Scientist: The target is the sulfur carrier protein ThiS from a Fulvivirga species: MDVSVNHESYQLDETINLQRLIERLDLSESGIAIAINNVIINRSDWRQTQLSDRDNILIIQAVQGG

The starting design is an 84-residue minibinder: SETISMEEFDKILDTMVRAFLILKGKDEEPIIEKVKKKLKEKRKELLKEHGVPGKSEISLKTFRKIRKELEKALPEIFEEVLNQ

Predicted structure:
């Protein structure tokens, strides 16, 4: 399964949910917002949101000063 | 696809702004529109700098560079809008 994260390609060996992707990327769960195919996904829905082949995932961080 | 259209770029900018403002607790339409307008002005400058002003689509490589610059500018633009 191929997805993009911030317009960079990732290959996944199985179907996973959005929460598992965030964990694999080792991202802090606080201070980020996520959209799939230009639809923002509420944090409470991450575990219930299955990734599909060719999904475009946008991850936005709000942490200031780097 | 090795290119991205300006139409798709507009959708990505709208999503970037809305997602950022949700995190800031400021996802109100007047603020969204002001931040998005300033971010689009910055995009116009960056398109010129990268030698692609007025194109209906750009390479994915150029898009990634410009998107990264826009993402870095977003916190400053947000502060400008709040301080008006």
């Amino acid at each position: 399964m191929d997805v993009s994260v911030n317009h960079e390609s990732y290959q996944l060996d199985e179907t996973i949910n959005l929460q598992r992707l965030i964990e694999r990327l080792d991202l802090s769960e606080s201070g980020i917002a996520i959209a799939i195919n230009n639809v923002i996904i509420n944090r409470s829905d991450w575990r219930q949101t299955q990734l599909s082949d060719r999904d475009n995932i946008l991850i936005i961080q709000a942490v200031q000063g780097g | 696809s090795e290119t991205i259209s300006m139409e798709e770029f507009d959708k990505i900018l709208d999503t970037m702004v809305r997602a950022f403002l949700i995190l800031k607790g400021k996802d109100e339409e007047p603020i969204i529109e002001k931040v998005k307008k300033k971010l689009k002005e910055k995009r116009k400058e960056l398109l010129k700098e990268h030698g692609v002003p007025g194109k209906s689509e750009i390479s994915l490589k150029t898009f990634r560079k410009i998107r990264k610059e826009l993402e870095k500018a977003l916190p400053e633009i947000f502060e400008e809008v709040l301080n008006q």

How does it sit on the target?

Colleague: Binder helix 1 lies against the target's strands. Its Met16, Ala19 and Phe20 meet target Ile60, Thr15 hydrogen-bonds to target Asn38, and Leu23 nestles among target Gly31, Ile32, Ala33, Gln61 and Ala62. From helix 3, Arg64 and Arg67 hydrogen-bond to the target loop carrying Asn6 and His7. All structures and binding effects here are computed estimates that only experiments could confirm.

Scientist: What does the first round, K11P/R67Y, do?

Colleague: Predicted binding is weaker. Binder Tyr67 rests against target His7 and Leu58 but gives up arginine's hydrogen bonds to His7 and the Asn6 backbone. Binder position 11 only grazes target Asn38 either way, though proline may strain helix 1. Either mutation could be responsible.

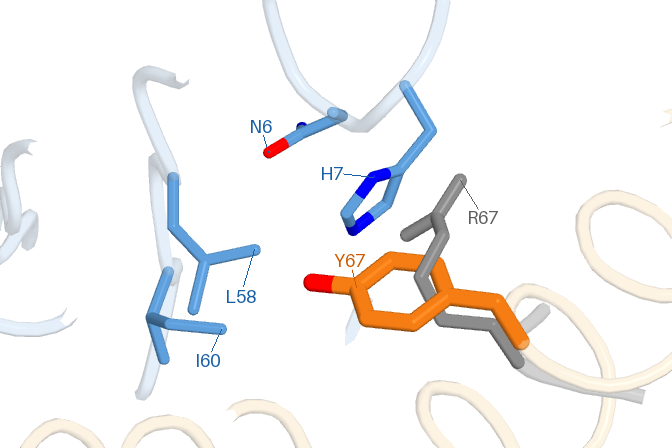
R67Y beside target Asn6, His7, Leu58 and Ile60, with the old side chain gray, the new one orange and target residues blue. The close-ups each come from a single predicted structure, whose polar contacts are dashed; a bond that most other predictions lack is treated as absent in the text.

Scientist: And E2N/F63I?

Colleague: The predicted effect is positive, and this becomes the parent sequence. Binder position 2, in a loop, has no lasting target contact, while Ile63 in helix 3 touches target His7 as phenylalanine does. Binder Thr15 also stops packing against target Asn38. These contacts don't explain the gain, and neither mutation can be credited alone.

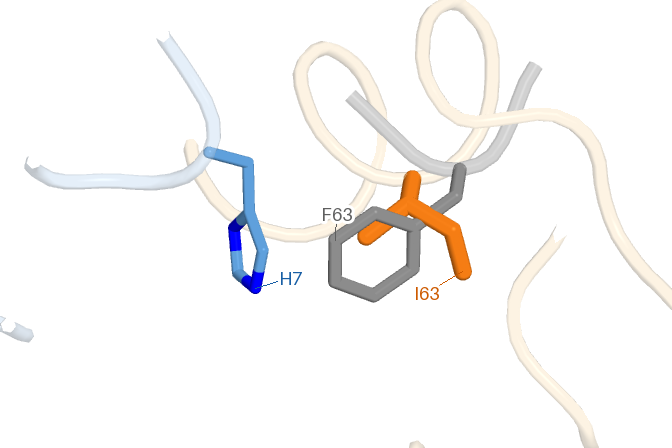
F63I next to target His7.

Scientist: What about A19W/L23F, both in helix 1?

Colleague: Predicted binding is far weaker. In the parent sequence, Ala19 meets target Ile60 and Leu23 fits beside target Gly31 through Ala33, but the variant cannot be placed reliably. One or both rings may be too bulky here.

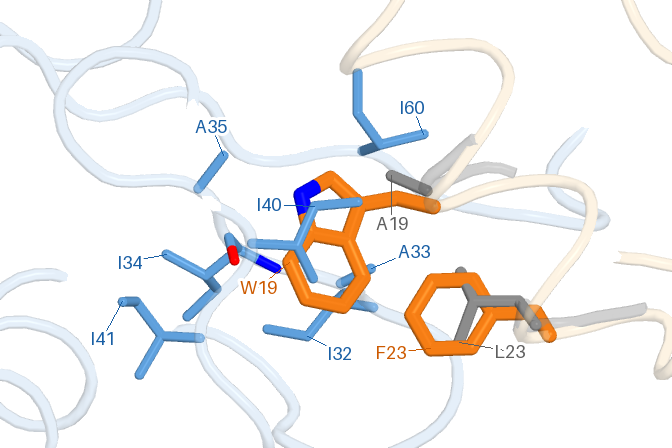
A19W/L23F laid onto the earlier design's pose, near target Ala33, Ile40 and Ile60.

Scientist: How does R67Y fare alone?

Colleague: Its predicted effect is negative. Tyrosine lies against target Asn6, His7 and Leu58, but arginine's hydrogen bonds vanish, and binder Arg64 loses touch with target Glu8. Added packing by binder Thr15 and Phe20 apparently fails to compensate.

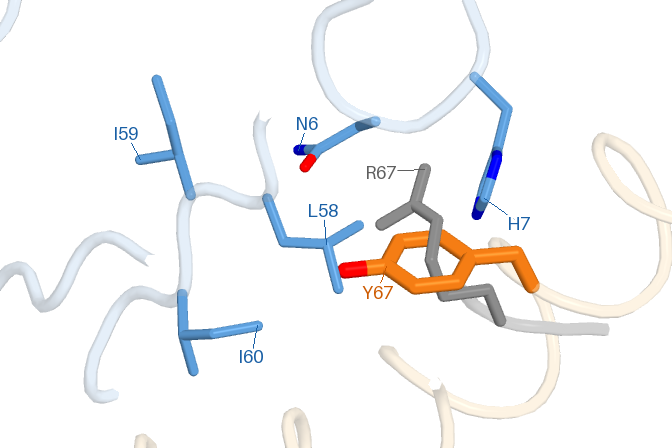
R67Y among target Asn6, His7, Leu58 and Ile60.

Scientist: And A19Y by itself?

Colleague: That makes predicted binding much weaker, with no dependable placement on the target. Alanine sits directly against target Ile60, so a long, rigid ring probably cannot fit between helix and strands.

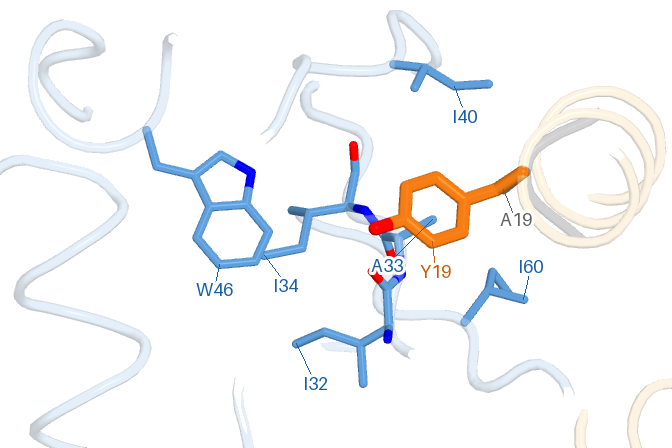
A19Y superimposed on the earlier design's pose, with target Ala33, Ile40, Trp46 and Ile60.

Scientist: What happens with R67K?

Colleague: Predicted binding weakens. Lysine keeps the positive charge but touches only target Leu58, losing the hydrogen bonds to Asn6 and His7. Charge alone seems a poor substitute for arginine's broad hydrogen-bonding group.

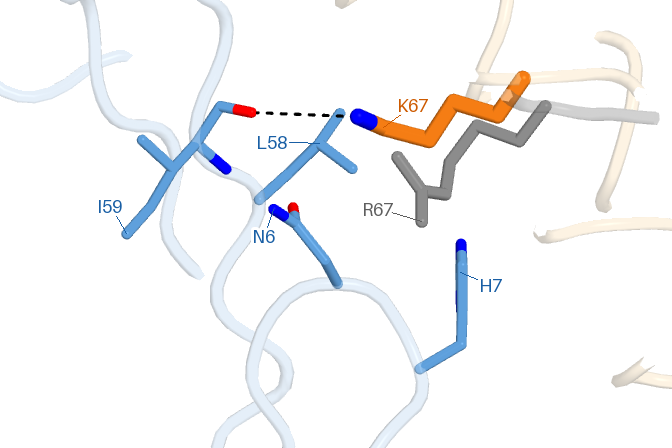
R67K near target Asn6, His7 and Leu58.

Scientist: What does the round with K11R/R64Q give?

Colleague: A negative predicted effect. Binder Arg11, like lysine, hardly reaches target Asn38. Binder Gln64 stays against target His7 but loses the hydrogen bond to its backbone and the contact with Glu8. That points toward position 64, without isolating it.

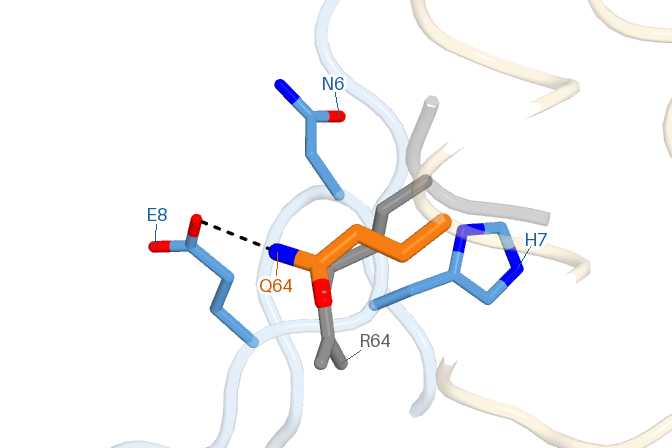
R64Q beside target Asn6, His7 and Glu8.

Scientist: And R64Y?

Colleague: Predicted binding is far weaker. Tyrosine hydrogen-bonds to target Glu8, and binder Arg67 gains a hydrogen bond to target Asn6, but position 64 lets go of target His7 entirely. Losing that contact, and a positive charge near acidic Glu8, may outweigh the new bonds.

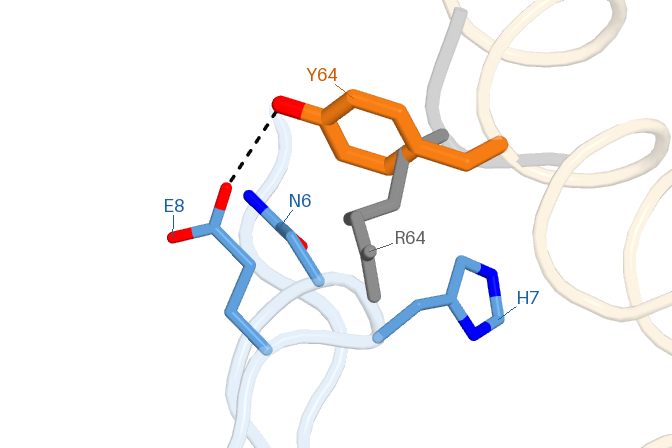
R64Y with target Asn6, His7 and Glu8.

Scientist: How about V17A/R67W?

Colleague: Predicted binding is stronger, so both mutations join the parent sequence. Binder Trp67 forgoes arginine's hydrogen bonds but spans target Asn6, His7, Leu58 and Ile60. Its larger ring system plausibly buries enough surface to repay that loss, where tyrosine's does not. Binder Arg64 gains a salt bridge to target Glu8, and binder Thr15 and Phe20 add packing. Position 17 in helix 1 stays off the interface, though an indirect contribution remains possible.

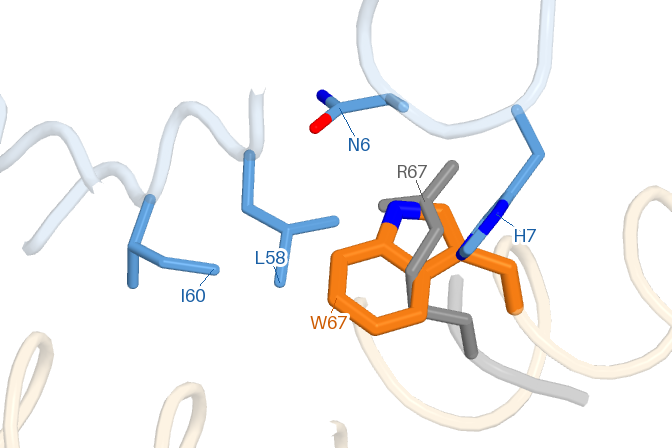
R67W alongside target Asn6, His7, Leu58 and Ile60.

Scientist: What comes of L23H/W67V?

Colleague: The predicted effect is strongly negative, and no trustworthy arrangement emerges. Histidine brings polarity to leucine's largely nonpolar site around target Ile32 and Ala33, while valine is probably too short to stretch from the target's loop to its strand as tryptophan does. Their effects can't be separated.

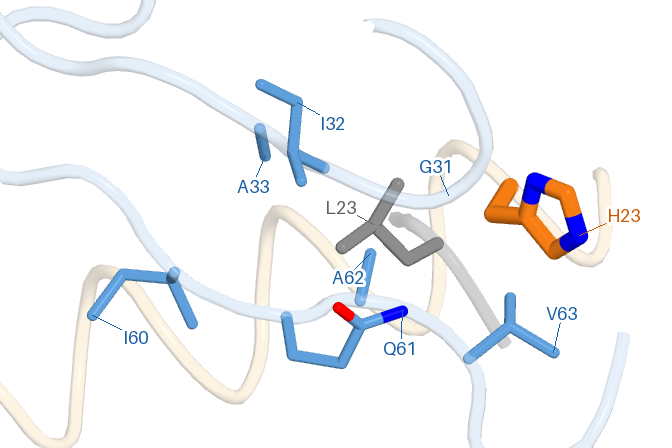
L23H near target Gly31, Ile32, Ala33, Gln61 and Ala62.

Scientist: What does A19Y do in the current parent sequence?

Colleague: Again, predicted binding is much weaker and the binder's placement is uncertain. The presumed crowding near target Ile60 seems to persist despite the changes elsewhere.

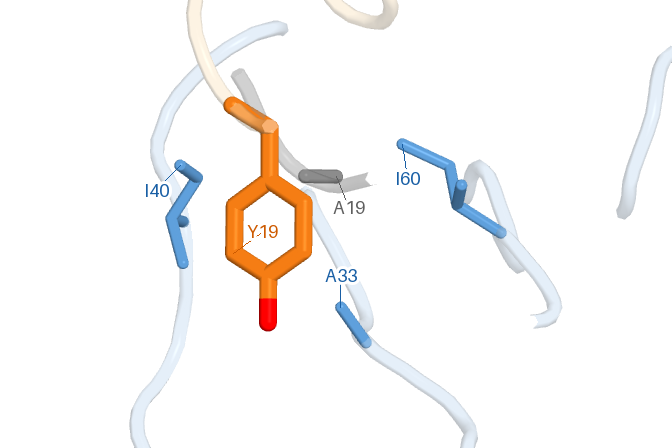
A19Y beside target Ala33, Ile40 and Ile60.

Scientist: And A19L?

Colleague: Here the predicted effect is positive, and the mutation is carried forward. Where alanine reaches only target Ile60, leucine also meets Ala33, Ile34, Ala35, Ile40 and Leu58. It appears to fill a hydrophobic hollow, flexing where a ring cannot. Binder Leu23 gains target Ile60, binder Phe20 loses target Ala62, and the salt bridge to target Glu8 passes from binder Arg64 to Lys68.

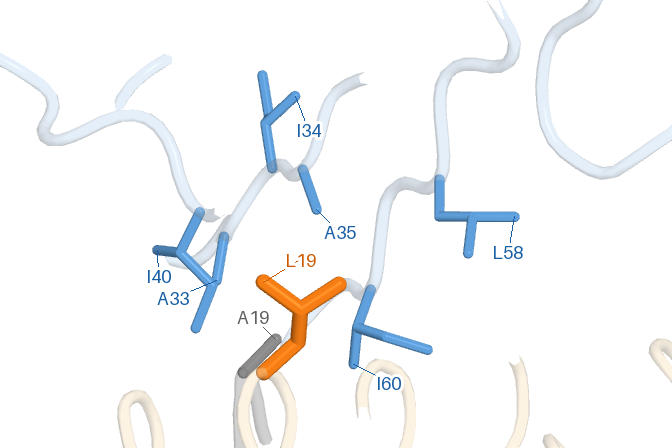
A19L among target Ala33, Ile34, Ala35, Ile40, Leu58 and Ile60.

Scientist: How does L19V/L74F compare?

Colleague: Predicted binding is far weaker, leaving no reliable complex to inspect. Valine probably cannot reproduce leucine's reach across the target strands. Binder Leu74 in helix 3 only brushes target Ile60, but phenylalanine there could also contribute.

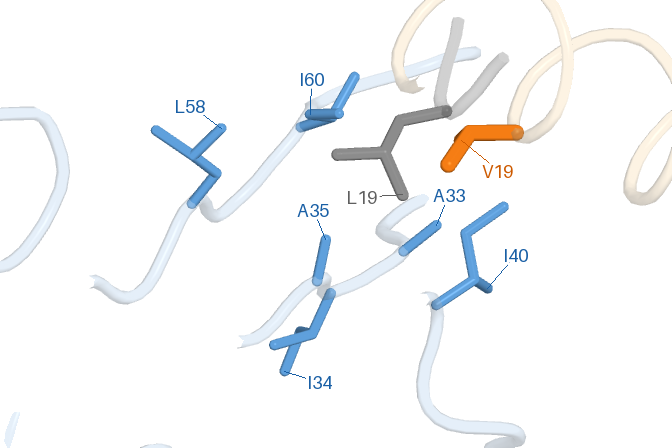
L19V facing target Ala33, Ala35, Ile40, Leu58 and Ile60.

Scientist: What about I32V in the binder's helix 2?

Colleague: Predicted binding is essentially unchanged, and the parent sequence stays. Neither side chain makes a sustained target contact, which fits the neutral result.

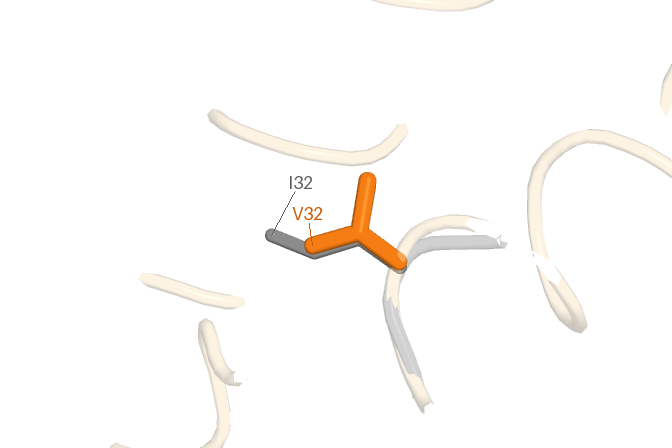
Binder mutation I32V, with no target residue near enough to be drawn.

Scientist: And the round with I12F/L19Y?

Colleague: It has a large negative predicted effect, with no credible binding position. In the parent sequence, Ile12 touches target His7 and Leu19 occupies the hollow. Tyrosine's earlier results make position 19 the likely cause, although I12F isn't cleared.

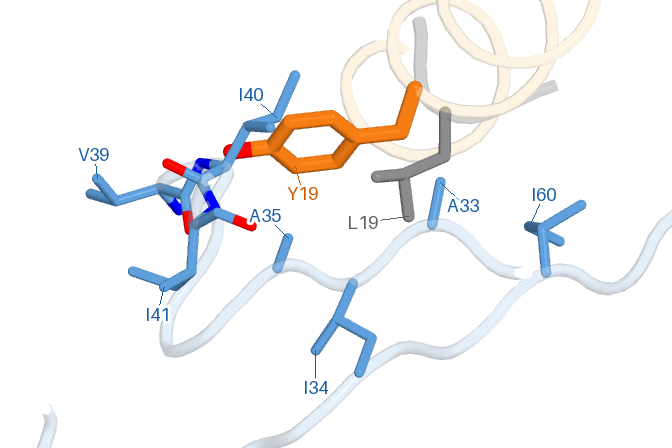
L19Y laid onto the earlier design's pose, near target Ala33, Ala35, Ile40 and Ile60.

Scientist: What does L23W/I63N do?

Colleague: Predicted binding becomes much weaker. Binder Trp23 hydrogen-bonds to the target Gly31 backbone and touches Ala62, but loses leucine's packing with Ile32, Ala33, Ile60 and Gln61. Binder Asn63 stays on target His7 and adds a hydrogen bond. The new polar contacts apparently cannot replace nonpolar fit at one or both sites.

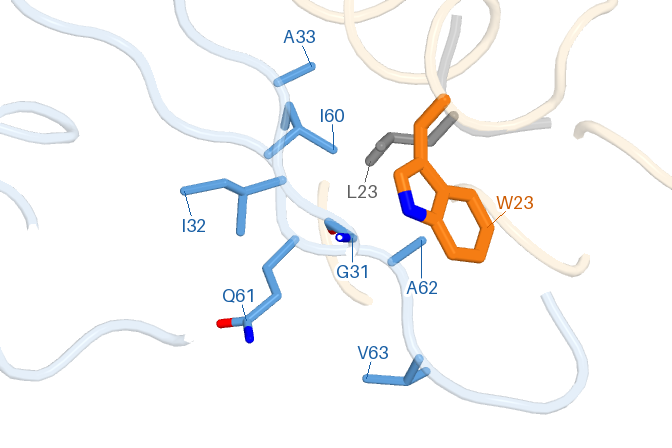
L23W beside target Gly31, Ala33, Ile60 and Ala62.

Scientist: How about K11W/I12R?

Colleague: The predicted effect is about neutral, so neither is kept. Binder Trp11 settles against target Asn38, and binder Arg12 hydrogen-bonds to target His7 and Asn56 while reaching Leu58. Further polar contacts form elsewhere, but binder Trp67 loses target Ile60. That loss, or the cost of stripping water from polar groups, may cancel the gains.

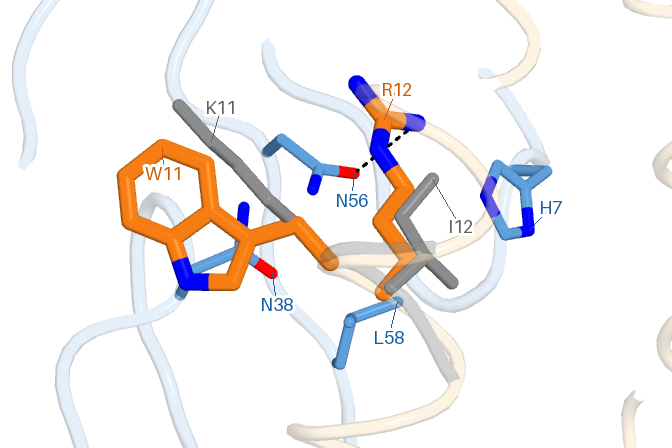
K11W/I12R with target His7, Asn38, Asn56 and Leu58.

Scientist: And L19V alone?

Colleague: Predicted binding is far weaker, so this mutation needs no help from L74F. Leucine's broad contact with the hollow gives way to an uncertain placement. Size can't be the whole reason, since the smaller alanine supports a defined complex. Valine's branching next to the backbone may fit poorly or destabilize the helix.

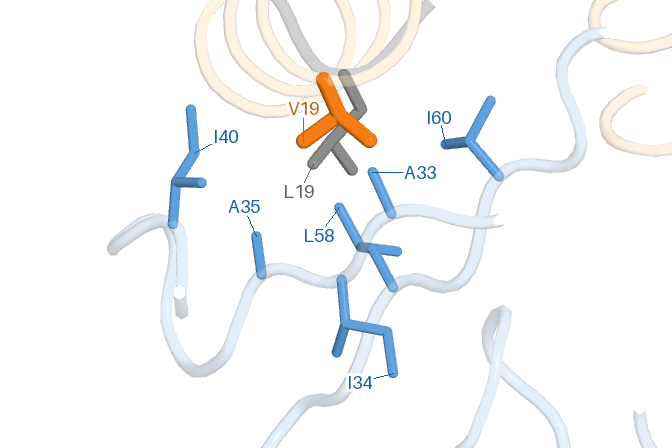
L19V near target Ala33, Ile34, Ala35, Ile40, Leu58 and Ile60.

Scientist: Which design is best overall?

Colleague: The one carrying E2N/V17A/A19L/F63I/R67W, with a confidently modelled interface and far stronger predicted binding than the start: SNTISMEEFDKILDTMARLFLILKGKDEEPIIEKVKKKLKEKRKELLKEHGVPGKSEISLKTIRKIWKELEKALPEIFEEVLNQ

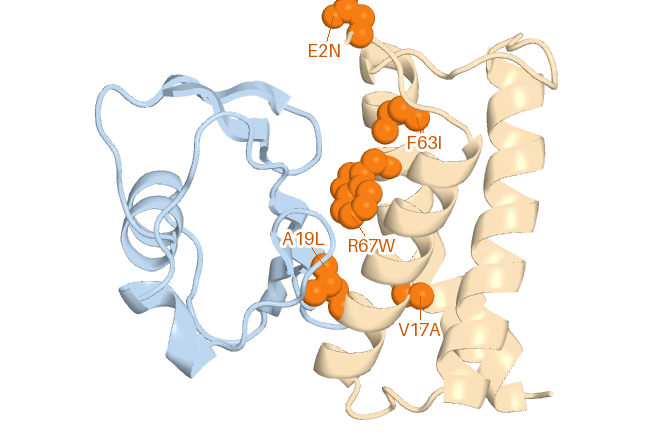
The whole final complex, with the target pale blue, the binder pale orange and side chains that differ from the start as orange spheres.

Scientist: So what does this target want from a binder?

Colleague: The predictions favor well-fitted nonpolar side chains over the target strands around Ala33, Leu58 and Ile60. On binder helix 1, that means leucine at 19 and 23, supported by Met16 and Phe20 on target Ile60 and by Thr15's hydrogen bond to target Asn38. On helix 3, they favor tryptophan at 67, linking the target's Asn6 and His7 to that nonpolar surface, although its gain appears only together with V17A. Binder Ile63 and Arg64 sit against target His7, and binder Arg64 and Lys68 supply positive charge near target Glu8.

They disfavor tyrosine or valine at binder position 19, tyrosine at 64, and tyrosine or lysine at 67. Tryptophan at 19, glutamine at 64 and ring-bearing replacements for Leu23 also look poor, though that evidence comes only from paired mutations. Extra hydrogen bonds bring no predicted benefit in the variants that give up existing packing to make them.